The target is a DUF6916 domain-containing protein from Colwelliaceae.

Target sequence: MDAYNYQQLSQLIGEAVQVSDQQGNQVSLKIIEVNKGQLDGEQWEAFSVIYTSDEAMNISQGTYRFSHQAFGQIDLFLSPNSAVEFETIVTRSRAQEAQAGSQA

Starting minibinder: MSFFEKLYNFLKDWIPDKLKLSESDKEIFLTLFEHFLRKEGLEPKDEKEIEESFELFQKVKKEIQ

All structures here are predicted, and every statement about binding comes from scoring their interfaces, not from measurement.

## Variant 1: L21->I + P44->V

In the starting design, the first template, binder loop residue L21 rests against target T63, while P44 only grazes target Q38 and L39. The double mutant ranks higher and becomes the template. I21 stays against T63, and the backbone of V44 hydrogen-bonds to target Q38. Replacing proline frees a backbone NH, which may help, though neither mutation is tested alone.

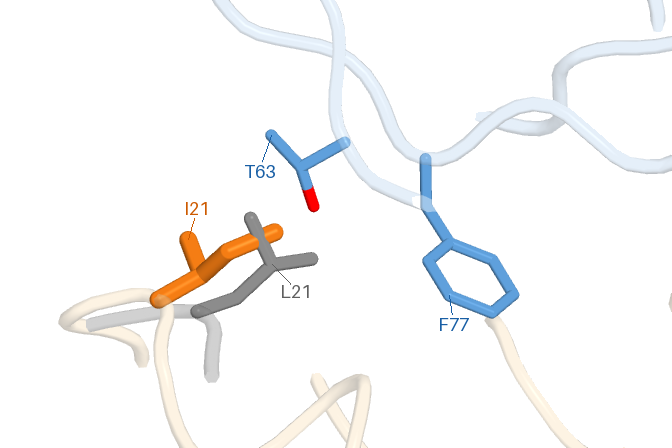
L21->I beside target T63 and F77, with the old side chain gray, the new one orange and target residues blue. Dashes in these pictures mark polar contacts in a single prediction; the description keeps to bonds found in a majority of the models.

## Variant 2: E34->M

Binder E34, in helix 2, lies against target G37, L39, A46 and I89 and hydrogen-bonds to the backbone of Q38 and L39. With methionine the modelled interface improves, and the mutation is kept. M34 retains just the I89 contact, while binder D17 gains hydrogen bonds to target T63. This largely nonpolar patch probably suits methionine better than a charged carboxylate.

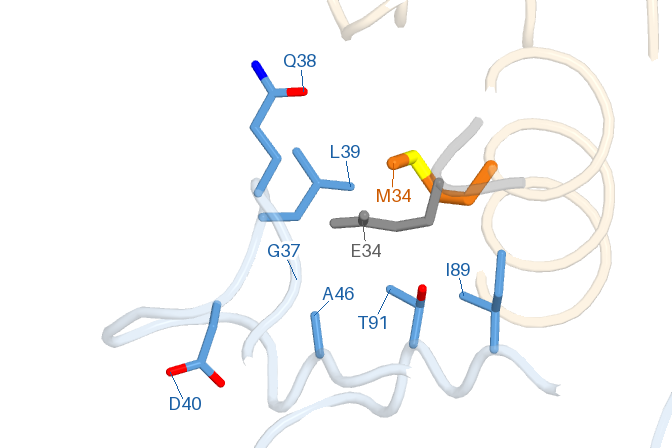
E34->M among target residues including Q38, L39, A46 and I89.

## Variant 3: T31->I + R38->I + E43->D + V44->P

Binder T31 brushes target I89 and T91, and R38 forms a salt bridge with target E87. Binder E43 skims target Q38, to which V44 is hydrogen-bonded. The variant ranks far lower and is dropped. It has no reliably predicted placement. Isoleucine cannot form the salt bridge and proline lacks a backbone NH, but the cause is not isolated.

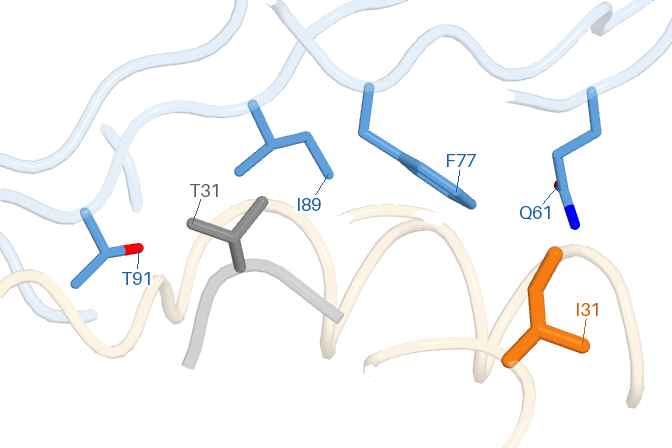
T31->I near target F77, I89 and T91, with the variant superimposed on the template's pose.

## Variant 4: R38->Q

This mutation changes only the binder arginine paired with target E87. The result is expected to be a weaker binder, so R38 stays. The glutamine still touches E87 but is uncharged, and the lost salt bridge is the likely cost.

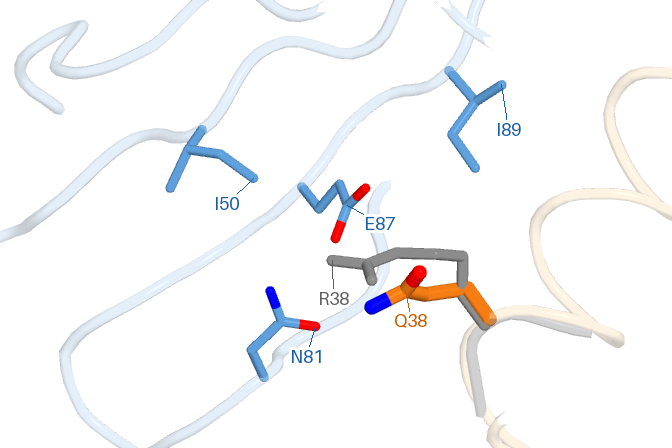
R38->Q with target I50, N81, E87 and I89.

## Variant 5: F10->H + E27->Q

Binder F10, in helix 1, leans on target F77. Binder E27, in helix 2, touches target W44 and R92 and hydrogen-bonds to the S93 backbone. The ranking is about the same, and the template stands. H10 only grazes target Q61, while Q27 stays against R92 and bonds to the T91 backbone instead. Position 27 seems not to require a negative charge.

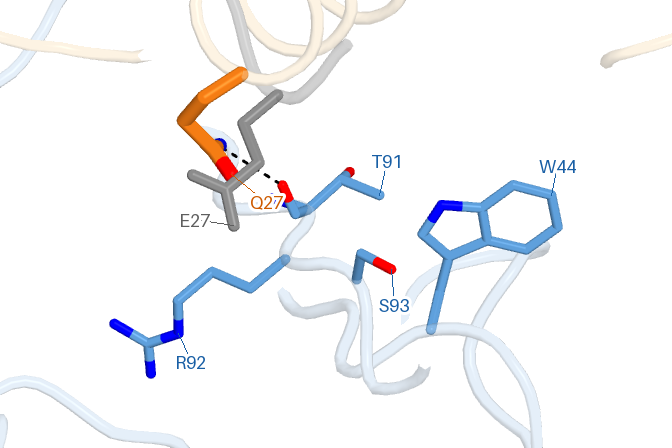
E27->Q with target W44, T91, R92 and S93.

## Variant 6: R38->V

Valine replaces the binder's salt-bridge partner for target E87. This is predicted to destabilize the complex severely and is discarded. No dependable binding mode emerges. Valine lacks both charge and reach, and its β-branching is unfavorable in a helix, which may be why it fares worse than glutamine.

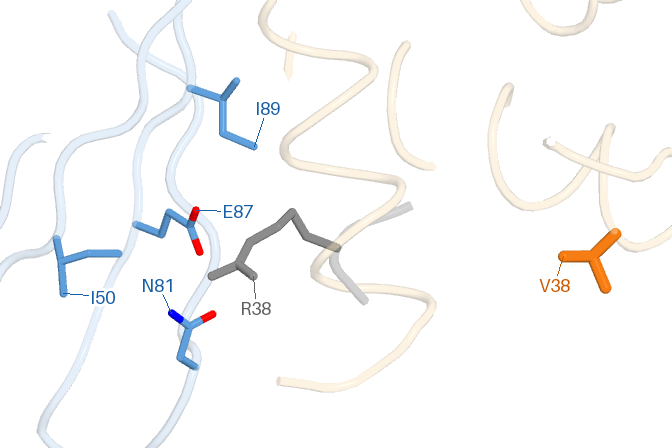
R38->V near target E87 and I89, with the variant overlaid on the template's pose.

## Variant 7: E27->W

Binder E27 sits against target W44 and R92, with a hydrogen bond to the S93 backbone. The tryptophan variant underperforms in silico by a wide margin and is not kept. W27 holds only the R92 contact. A bulky ring appears to be a poor substitute for a small polar group that bonds to the target's backbone.

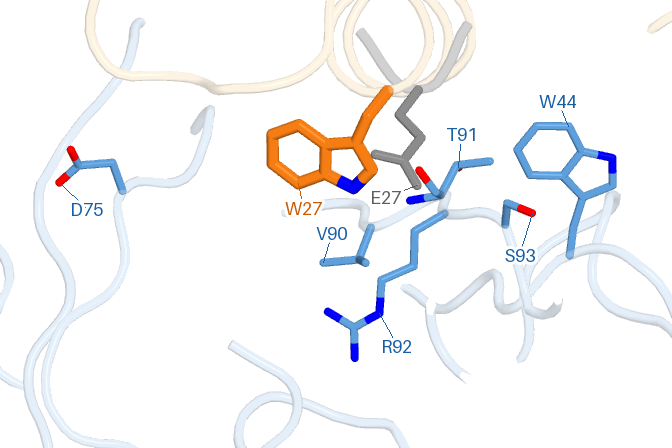
E27->W among target residues including W44, T91, R92 and S93.

## Variant 8: K18->E + E43->A

Binder K18, in helix 1, lies on target F77, and loop residue E43 just reaches target Q38. Predicted binding is essentially unchanged, so the template remains. E18 makes no lasting contact, A43 stays marginal, and binder D17 loses its hold on target T63. The contacts do not explain why these losses cost so little.

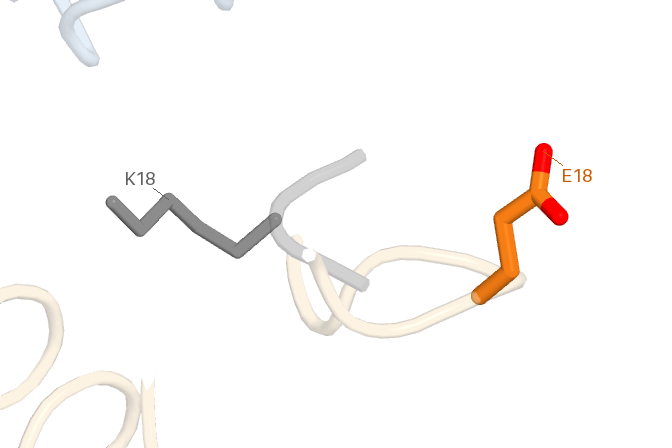
K18->E with the old binder superimposed on the new pose and no target residue near enough to show.

## Variant 9: K18->I + E43->K

The same binder residues change: K18 on target F77 and E43 at the fringe of target Q38. This pair outperforms the template in silico and replaces it. I18 sits on F77, K43 remains peripheral, and binder D17 adds a contact with target G62. Isoleucine plausibly suits the aromatic ring, but the charge reversal at 43 may also contribute.

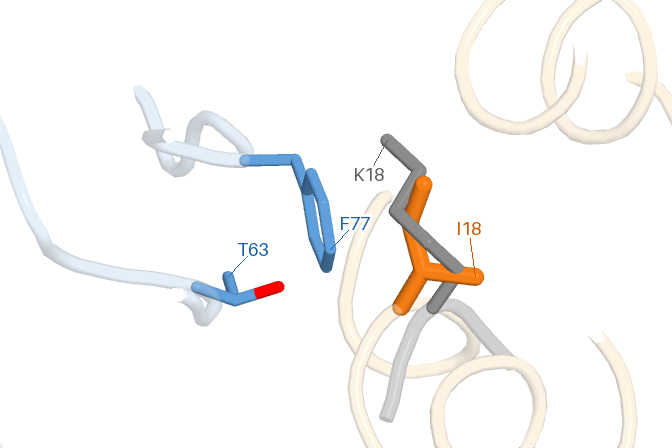
K18->I with target T63 and F77.

## Variant 10: E27->D + R38->L

Binder E27 meets target R92 and the S93 backbone, while R38 pairs with target E87. The modelled interface deteriorates, and both mutations are dropped. D27 preserves the glutamate's contacts, whereas L38 touches E87 and I89 without a salt bridge. That points to position 38, in line with the single mutations there.

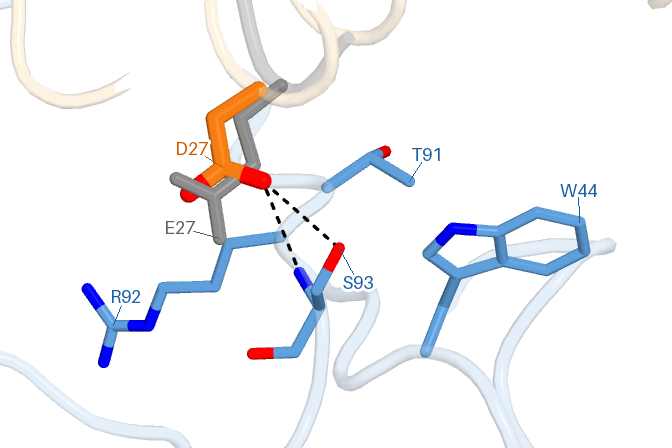
E27->D with target W44, T91, R92 and S93.

## Variant 11: D17->Q + E27->M + L30->F + L32->P

Binder D17 hydrogen-bonds to target T63, and E27 to the S93 backbone. Binder L30 covers target W44 and T91, and L32 touches F77. The variant is expected to be a much weaker binder and is set aside. Its position on the target is uncertain. Proline in the middle of helix 2 is a likely disruptor, although the other mutations could share the blame.

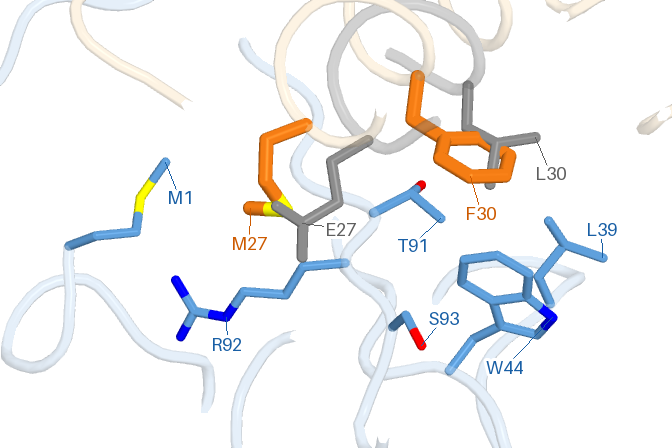
E27->M and L30->F near target L39, W44, T91, R92 and S93.

## Variant 12: L42->K

Binder L42 is a loop residue with no persistent target contact. Lysine here is predicted to stabilize the complex and joins the template. K42 does not engage the target either, so contacts offer no explanation.

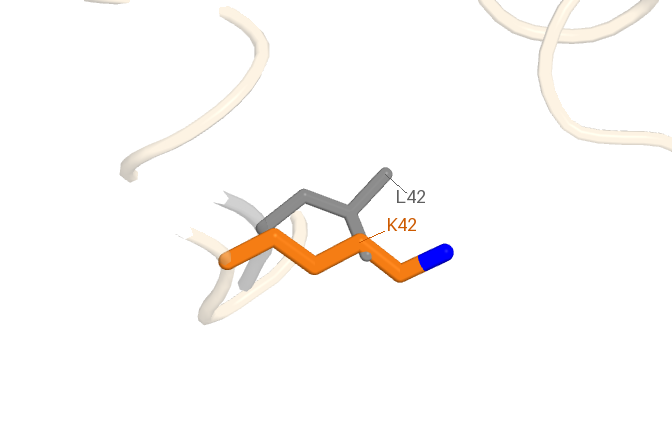
L42->K, with no target residue close enough to draw.

## Variant 13: F4->Y

Binder F4, early in helix 1, has no regular contact with the target. The variant ranks level with the template and is not adopted. Y4 also stays off the interface, where an added hydroxyl presumably matters little.

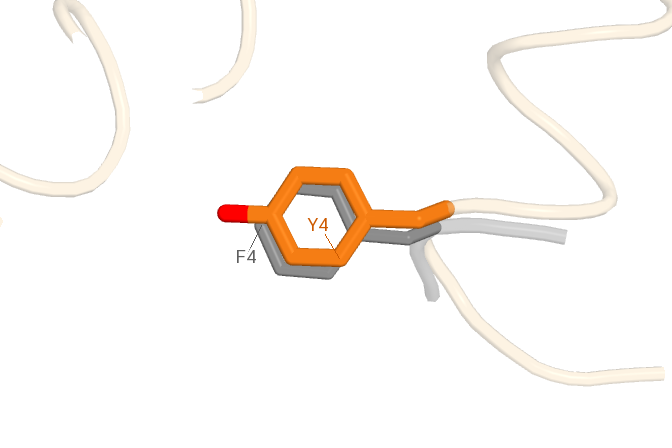
F4->Y, with no target residue near enough to appear.

## Variant 14: K39->Y

Binder K39, in helix 2, lightly touches target Q61 and P80. With tyrosine the design ranks far lower, so lysine is retained. The prediction yields no trustworthy docking arrangement. The ring may be too bulky or the charge may matter, but such light contacts do not account for so large a drop.

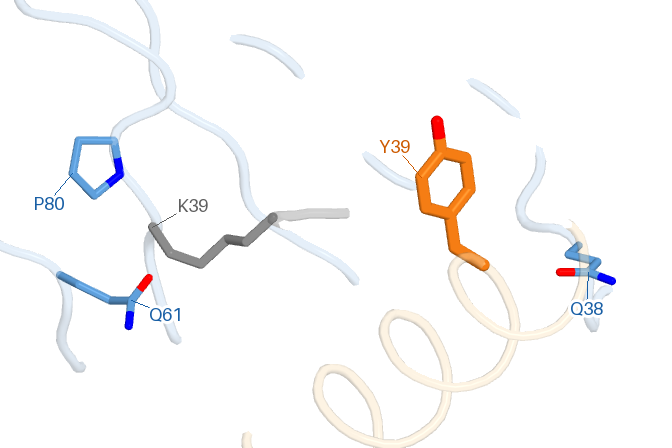
K39->Y near target Q38, Q61 and P80, with the variant placed on the template's pose.

## Variant 15: E23->R + D46->S

Neither of these binder loop residues normally touches the target. The modelled interface is about as good as before, and the template is unchanged. S46 stays clear, while R23 forms a salt bridge with target D2 and lies against target R92. Repulsion between the arginines may cancel the attraction.

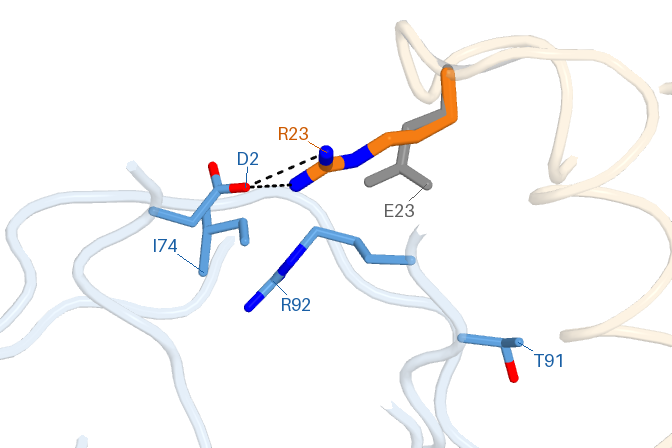
E23->R with target D2, I74, T91 and R92.

## Variant 16: F10->Y + D17->E + E23->R + I28->L

Binder F10 now only skims target Q61, and D17 touches target G62 and hydrogen-bonds to T63. Binder E23 and I28 lack stable contacts. The combination is expected to be a stronger binder and becomes the template.

Y10 hydrogen-bonds to Q61, and the longer E17 reaches target F77 while still bonding to T63. R23 again pairs with target D2 beside R92, and L28 stays off the interface. Elsewhere, binder T31 gains a hydrogen bond to the target I89 backbone, while H35 loses those to F77 and S79. Since E23->R brought no gain alongside D46->S, the helix 1 mutations are plausible contributors, but none is isolated.

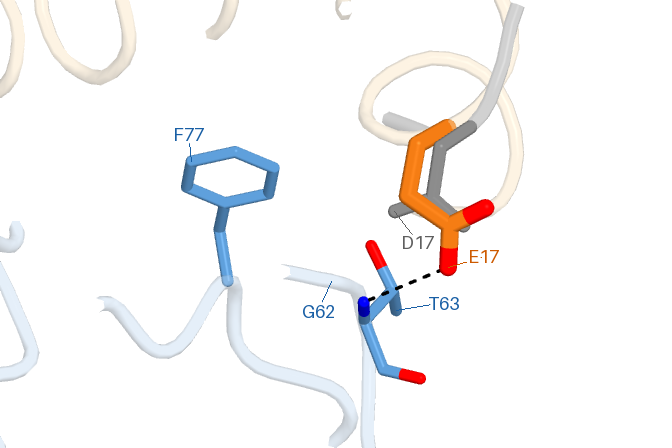
D17->E with target G62, T63 and F77.

## Variant 17: E17->L + I18->V + L30->M + L32->M

Binder E17, I18 and L32 all touch target F77, with E17 also bonding to T63. Binder L30 spans target L39, W44 and T91. The modelled interface deteriorates sharply, and the variant is dropped. V18 and M30 keep their predecessors' contacts, but M32 leaves F77 and L17 retains only its backbone hydrogen bond to T63. Thinner coverage of T63 and F77 is a likely cause.

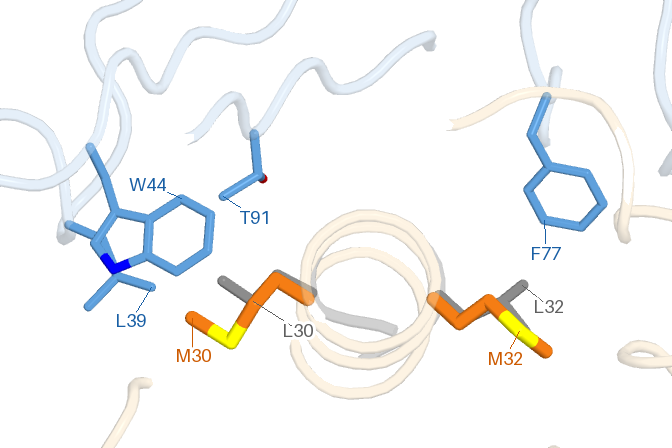
L30->M and L32->M with target L39, W44, F77 and T91.

## Variant 18: R23->F + L30->F

Binder R23 pairs with target D2 next to R92, and L30 rests on target L39, W44 and T91. The variant performs much like the template in silico and is not carried forward. F30 covers the same patch, which evidently can accommodate a ring. F23 lies on R92, losing both the salt bridge and the like-charge proximity, while binder E27 gains a salt bridge with R92. These changes may balance out.

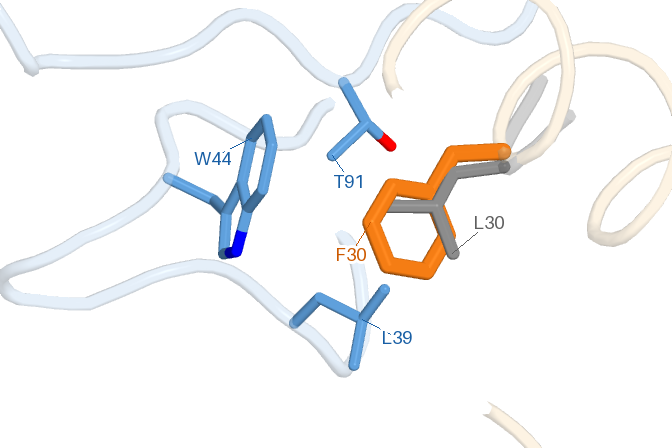
L30->F with target L39, W44 and T91.

## Variant 19: K26->L

Binder K26, in helix 2, lies against target W44. Leucine leaves the ranking about where it was, so K26 stays. L26 makes the same contact, suggesting that either aliphatic chain can serve against the ring.

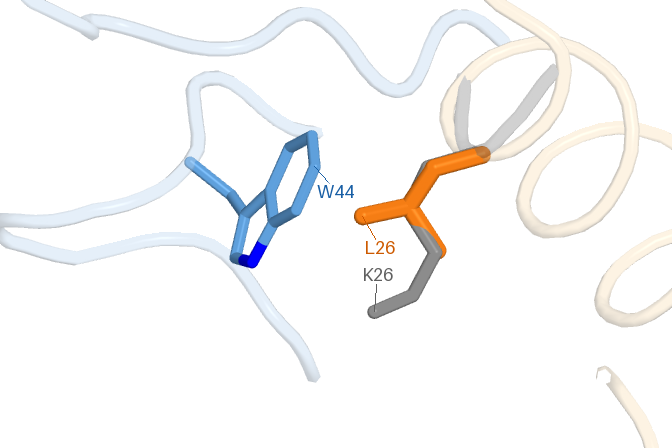
K26->L with target W44.

## What the target favors

The best design is variant 16, which accumulates the mutations of variants 1, 2, 9, 12 and 16. It ranks far higher than the start, and its interface is predicted with confidence.

Final minibinder: MSFFEKLYNYLKDWIPEILKISRSDKELFLTLFMHFLRKEGKKVKDEKEIEESFELFQKVKKEIQ

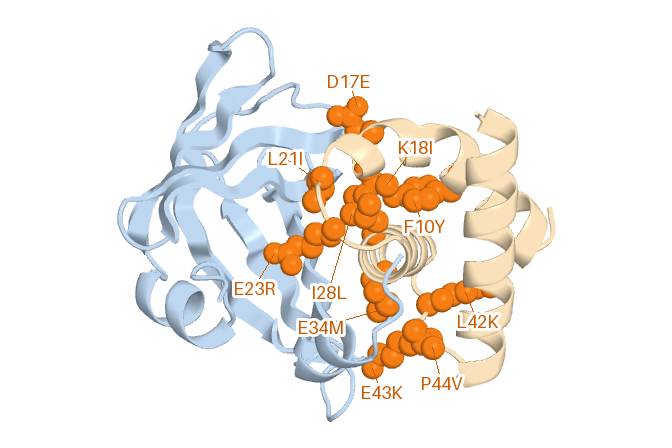
The final complex, with the target pale blue, the binder pale orange and side chains that differ from the start as orange spheres.

The predictions favor nonpolar binder side chains over two parts of the target. W14, I18, I21 and L32 gather around target F77, with H35 bridging it to I89. Leucine or phenylalanine at binder position 30 covers target L39, W44 and T91, and methionine is preferred to glutamate at 34, against I89.

Among polar contacts, binder R38 opposite target E87 has the clearest support, as every variant replacing it ranks lower. The predictions also favor an acidic residue at 17 for target T63 and a modest polar one at 27 near the T91 to S93 backbone. Hydrogen bonds from binder Y10 to target Q61, T31 to I89, K39 to S79 and V44 to Q38 complete the interface, though their separate worth is unknown. Lysine is favored at 42 without a visible contact, and positions 4, 23 and 26 tolerate the substitutions tried.

The predictions argue against uncharged residues at binder position 38, especially β-branched ones, and against tryptophan at 27 or tyrosine at 39. On evidence from combined mutations only, they also discourage proline at 32 or 44 and changes that thin the contacts around target T63 and F77.